Mutating an antibody Fv against a bacterial 2Fe-2S ferredoxin-type protein

The target is a bacterial 2Fe-2S ferredoxin-type domain-containing protein: MPQVHWIMSNGDRVSDDVNDGTNLMDAAQMNGIPGVAGECGGCLSCATCHVYVDEAWLAACPPMDEVENAMLDIVIAPRQSGSRLSCQLIASAVLDGIVLHVPD

The starting Fv, with heavy (H:) and light (L:) chains each numbered sequentially (target residues take no prefix): VH: EVQLVQSGAEVKKPGSSVKVSCKASGGSFSRYAVSWVRQAPGQGLEWMGGIVPIRGLTNYAQKFQGRVTITADESTSTAYMELSSLRSEDTAVYYCARPTRDPDDNLIWGQGTLVTVSS VL: NFMLTQPHSVSESPGKTVTISCTRSSGDGDSPPGYWYQQRPGSAPTTVIYRFKERPSGVPDRFSGSIDSSSNSASLTISGLKTEDEADYYCQSNDLSKYLMVFGGGTKLTVL

Every structure and binding outcome described here is a computational prediction, not a measurement.

The bottom line on L:L96Y is improved predicted binding over the starting design, our first reference. In CDR-L3, L:Leu96 rests against Asn23, Met25 and Cys87, and its backbone hydrogen-bonds to Gln88. The tyrosine keeps all but the Asn23 contact in this model, so the contacts do not explain the gain. This variant becomes the reference.

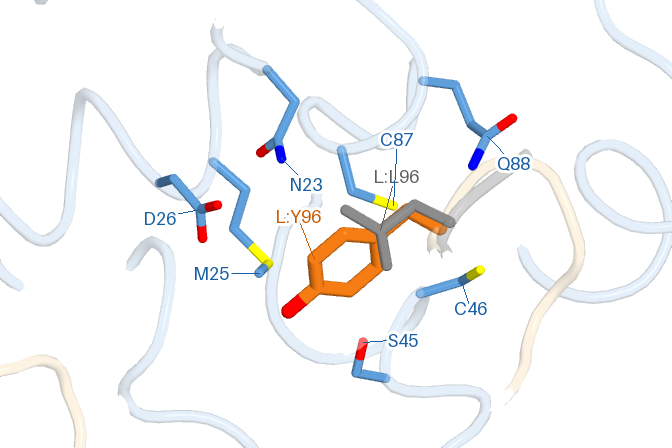
L:L96Y near Asn23, Met25, Cys87 and Gln88, with the old side chain gray, the new one orange and target residues blue. Only one of the repeated predictions is pictured each time, with dashes for its possible hydrogen bonds; the text goes by what most predictions agree on, which may be fewer bonds.

Under H:S35L/H:R55L, predicted affinity moves upward. In CDR-H2, H:Arg55 forms a salt bridge with Asp73 and a hydrogen bond to the Ala70 backbone. Leucine gives up both, stays against Ala70 and Ile74, and adds Met71, which suggests a good match to this nonpolar patch. In CDR-H1, H:Leu35 grazes Gly41 and Cys43, where serine had no steady contact. Both mutations are carried forward.

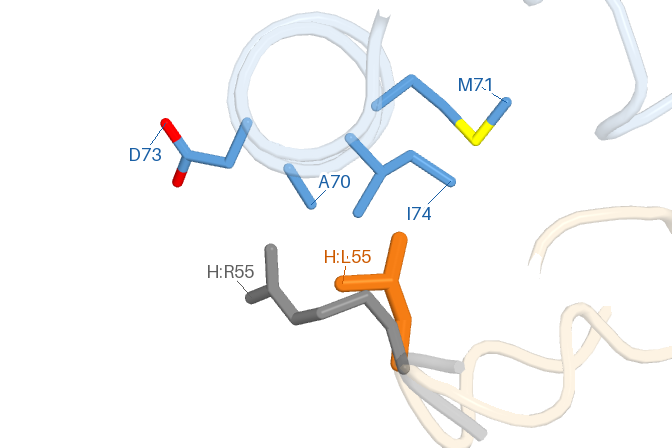
H:R55L beside Ala70, Met71, Asp73 and Ile74.

With L:G29K/L:Y99D in place, the binder is predicted to underperform the reference by a wide margin. L:Tyr99 in CDR-L3 lies against Cys43 and Val67 and hydrogen-bonds to Asp65 and Gln88. Aspartate loses all of this, plausibly because it is short and shares the charge of Asp65. In CDR-L1, L:Lys29 loses glycine's faint contacts with Gly21 and Ile90 and may add to the cost. The reference stands.

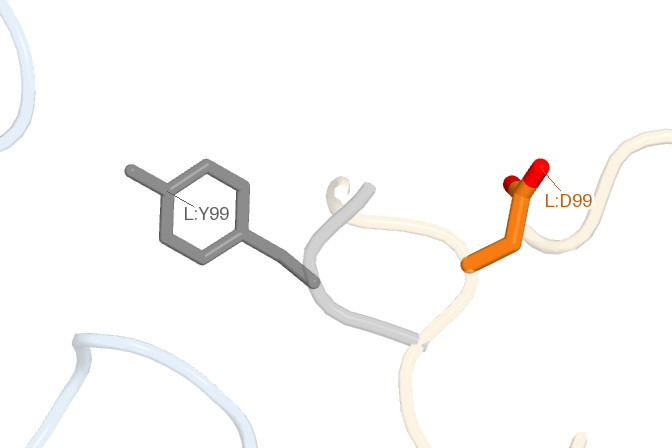
L:Y99D, with the previous binder superimposed on the new pose.

The bottom line on H:V52K/H:L55H is far poorer predicted binding. In CDR-H2, H:Lys52 keeps valine's contact with Leu44 and adds a hydrogen bond to its backbone, while H:His55 holds Ile74 but loses Ala70 and Met71. Burying polar groups against this greasy surface probably costs more than a hydrogen bond repays. Neither mutation is kept.

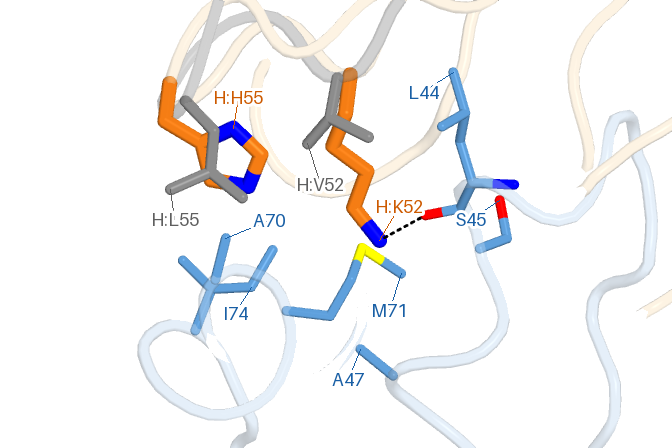
H:V52K/H:L55H near Leu44, Ala70, Met71 and Ile74.

Under H:I51F/H:L107R, computed affinity moves downward. H:Phe51 in CDR-H2 loses isoleucine's slight contact with Leu44, and H:Ala33 also leaves that residue. In CDR-H3, H:Arg107 skims Gly41, as leucine did, and reaches Glu39 without forming a salt bridge. Looser packing around Leu44 may be the cause, and the pair is dropped.

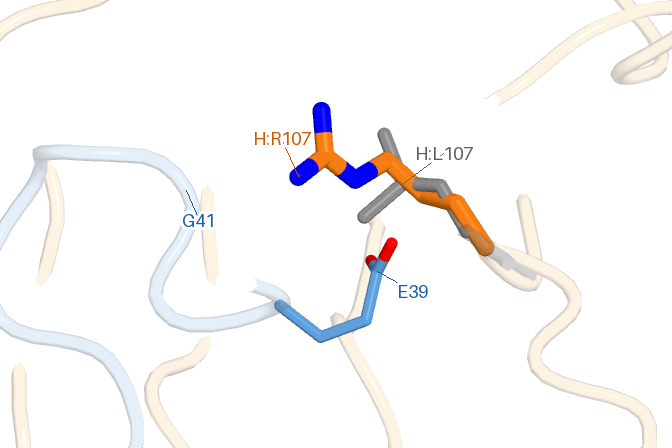
H:L107R beside Glu39 and Gly41.

With the reversion H:L35S in place, the binder matches the reference in predicted binding. Serine trades leucine's faint contacts for a hydrogen bond to the Gly41 backbone. Since either residue serves, the earlier gain from H:S35L/H:R55L probably comes from H:Leu55. The reference retains H:Leu35.

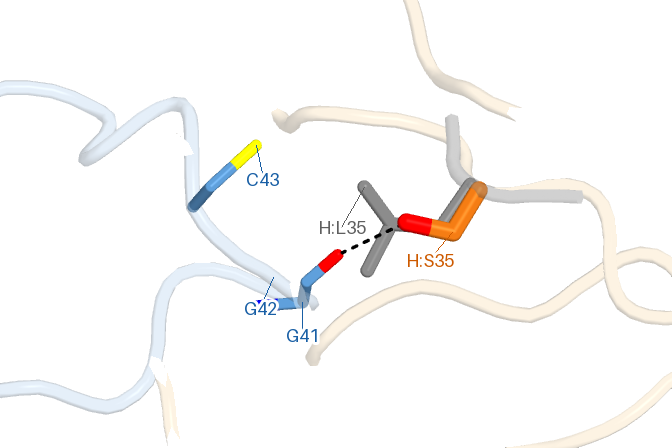
H:L35S next to Gly41, Gly42 and Cys43.

For H:D105E/L:D30K, the bottom line is essentially unaffected predicted binding. H:Asp105 in CDR-H3 only brushes Ala37 and Gly38. The longer glutamate settles against Ala37 and Glu39, but the like charge of Glu39 may cancel any benefit. In CDR-L1, L:Lys30 preserves aspartate's backbone-to-backbone hydrogen bond with Gly21. The reference is unchanged.

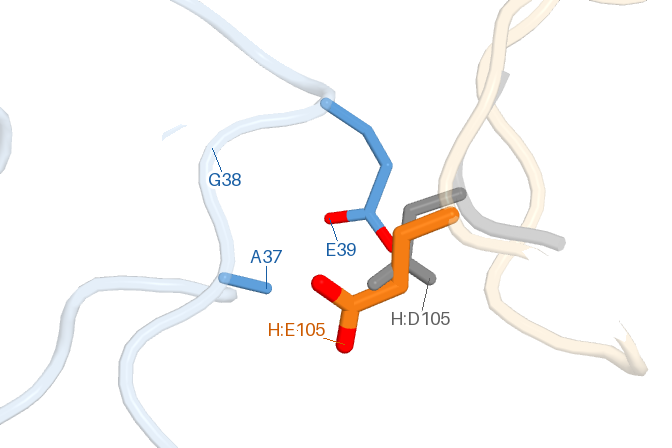
H:D105E near Ala37, Gly38 and Glu39.

Under H:T100V/L:Y99R, modelled affinity hardly moves. L:Arg99 loses tyrosine's contact with Cys43 but still reaches Val67, hydrogen-bonds to Gln88 and forms a salt bridge with Asp65. A long hydrogen-bond donor thus seems able to stand in for tyrosine where aspartate cannot. H:Val100 in CDR-H3 adds only a marginal contact with Glu39. Neither is adopted.

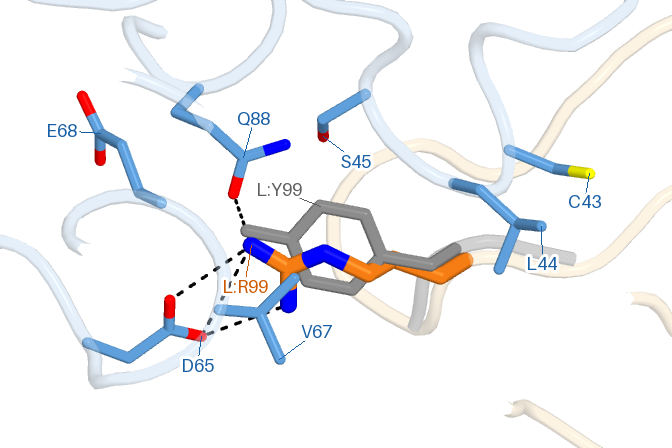
L:Y99R among Cys43, Asp65, Val67 and Gln88.

With L:Y99N/L:M101Q in place, predicted binding falls far below that of the reference. L:Asn99 touches only Cys43, losing Asp65, Val67 and Gln88. Asparagine is neutral, so short reach may matter here even without charge repulsion. L:Gln101, also in CDR-L3, meets Gly41 where methionine met Gly42, and its share of the loss cannot be separated. Both are discarded.

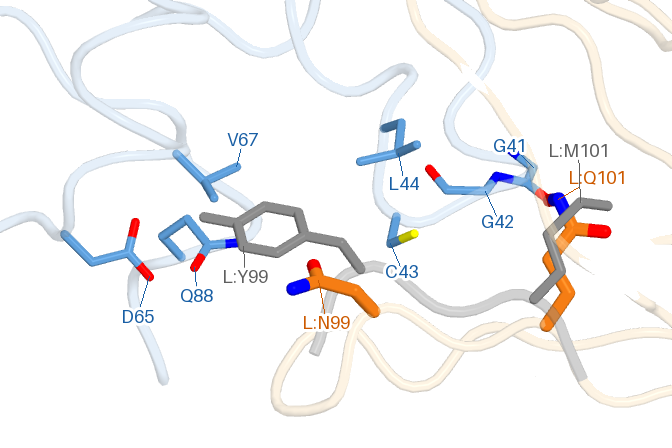
L:Y99N/L:M101Q with Gly41, Gly42, Cys43, Asp65, Val67 and Gln88.

The bottom line on H:R101H/L:Y96F is no clear change in predicted binding. L:Phe96 loses a contact that tyrosine makes with Cys46 in the current reference, but keeps Asn23, Met25, Cys87 and the backbone hydrogen bond to Gln88. The hydroxyl therefore looks dispensable. In CDR-H3, H:His101 only grazes Glu39, which arginine lay against. The reference stays.

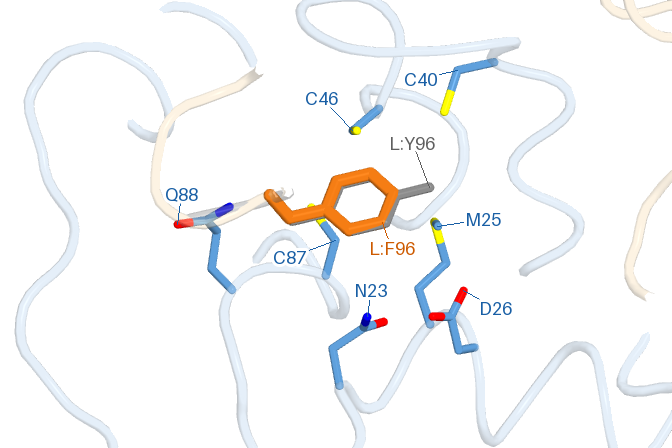
L:Y96F near Asn23, Met25, Cys46, Cys87 and Gln88.

Under L:Y35L/L:F52W, expected affinity stays about level. L:Trp52 in CDR-L2 covers Asp26, Gln29 and Met30 just as phenylalanine does, so the larger ring finds no new partner. L:Leu35 in CDR-L1 loses tyrosine's contact with Cys40, while L:Arg51 leaves Gln29 and Ala37 and L:Ile67 leaves Met30. These losses appear tolerated, but the pair is not kept.

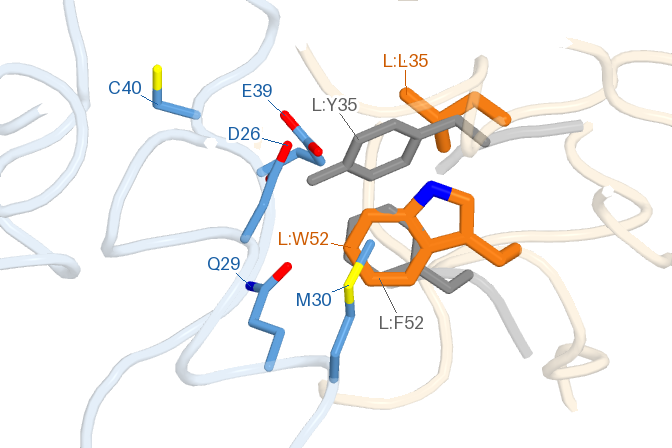
L:Y35L/L:F52W with Asp26, Gln29, Met30 and Cys40.

With L:D30L in place, the binder is predicted to match the reference. Leucine gives up the backbone hydrogen bond with Gly21 and merely skims Gly21 and Thr22, which suggests that this bond alone contributes little. The mutation is set aside.

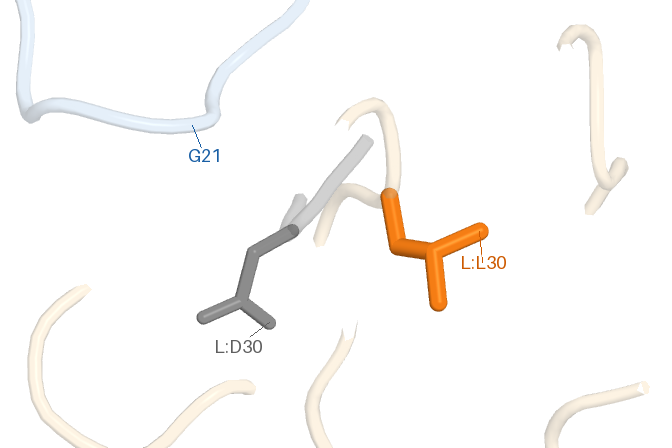
L:D30L beside Gly21.

The bottom line on H:D105V/L:S31R is poorer predicted binding. L:Ser31 in CDR-L1 hydrogen-bonds to Asp26. Arginine, despite its complementary charge, only brushes Asp26 and Asn23, and L:Tyr96 loses its contact with Asn23. Arginine may be too bulky here, although H:Val105, which exchanges faint contacts with Ala37 and Gly38 for one with Glu39, could also contribute. Both are dropped.

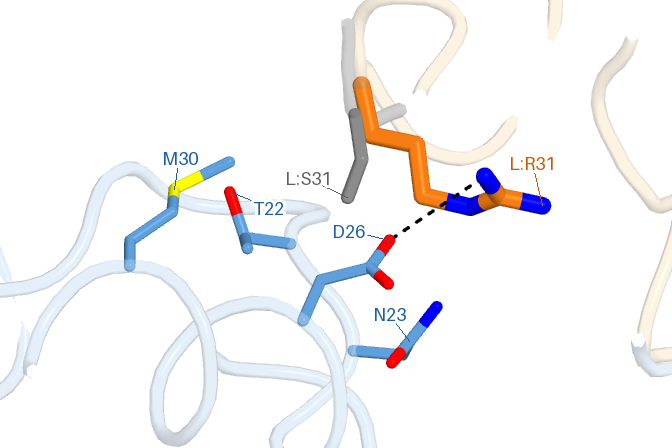
L:S31R near Thr22, Asn23, Asp26 and Met30.

Under H:A33V, computed affinity does not move appreciably. In CDR-H1, valine keeps alanine's contact with Leu44 and adds Ser45. There seems to be room for a slightly larger side chain but no reward for it, and alanine remains.

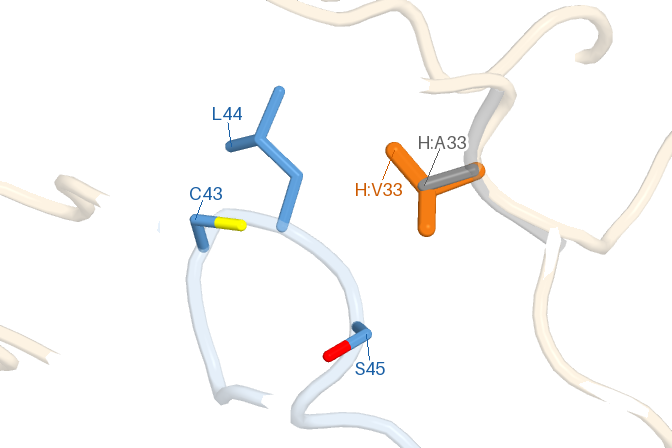
H:A33V next to Cys43, Leu44 and Ser45.

With H:R31F in place, modelled binding is on a par with the reference. H:Arg31 in CDR-H1 hydrogen-bonds to the Ile74 backbone, whereas phenylalanine leans against that residue. The polar and nonpolar interactions appear to be an even trade, and arginine stays.

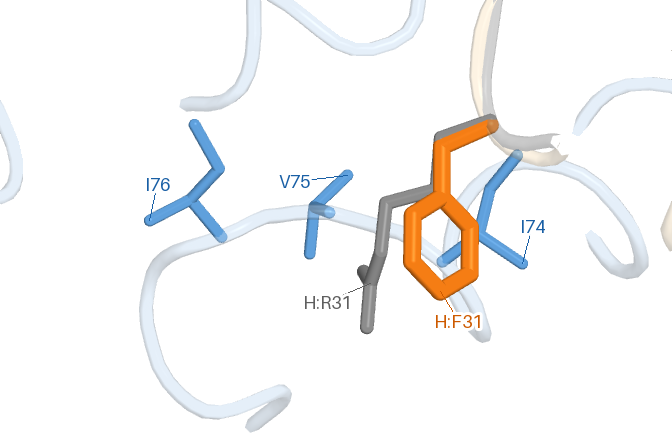
H:R31F beside Ile74, Val75 and Ile76.

For H:R101D/L:D30N, the bottom line is improved predicted binding. L:Asn30 keeps the Gly21 contacts and adds hydrogen bonds to the Asp20 backbone and, through its own backbone, to Thr22. Unlike aspartate or leucine, its amide can donate to a backbone carbonyl, and it may be better placed to do so than lysine's distant amine. H:Asp101 loses arginine's contact with Glu39. The new bonds are a plausible explanation, but neither mutation is tested alone. Both are kept.

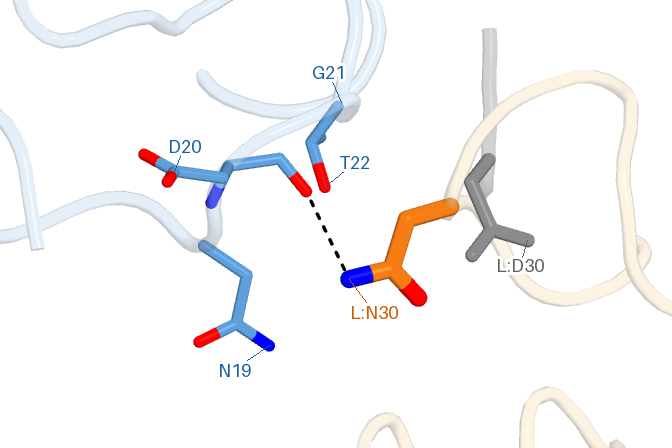
L:D30N alongside Asn19, Asp20, Gly21 and Thr22.

The best design overall carries H:S35L/H:R55L/H:R101D/L:D30N/L:L96Y. It is predicted to bind far better than the start, and its interface is modelled with confidence.

Final sequence: VH: EVQLVQSGAEVKKPGSSVKVSCKASGGSFSRYAVLWVRQAPGQGLEWMGGIVPILGLTNYAQKFQGRVTITADESTSTAYMELSSLRSEDTAVYYCARPTDDPDDNLIWGQGTLVTVSS VL: NFMLTQPHSVSESPGKTVTISCTRSSGDGNSPPGYWYQQRPGSAPTTVIYRFKERPSGVPDRFSGSIDSSSNSASLTISGLKTEDEADYYCQSNDYSKYLMVFGGGTKLTVL

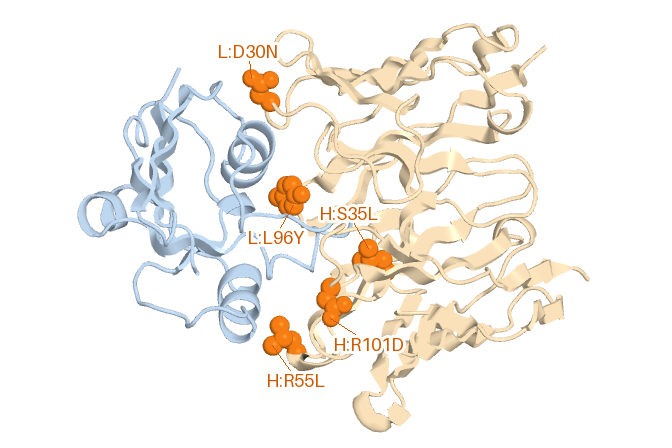
The whole final complex, with the target pale blue, the binder pale orange and side chains that differ from the start as orange spheres.

Against this target, the predictions favor a nonpolar CDR-H2 face, with H:Val52, H:Ile54, H:Leu55 and H:Leu57 covering Leu44 and the helical surface of Ala70, Met71 and Ile74. In CDR-L3, they favor an aromatic ring at L:96 against Met25 and Cys87, and a long hydrogen-bond donor at L:99, tyrosine or arginine, that reaches Asp65 and Gln88. In CDR-L1, they favor compact polar residues, with L:Asn30 along the loop from Asp20 to Thr22 and L:Ser31 at Asp26. Positions H:31, H:33, H:35 and L:52 tolerate the alternatives tried.

The changes to avoid, all inferred from paired mutations, are short polar residues at L:99, lysine and histidine at H:52 and H:55, a bulky replacement for L:Ser31, and the combination H:I51F/H:L107R. An opposite charge nearby is not enough to justify a mutation, since the predictions favor side chains whose length and polarity also fit the local surface.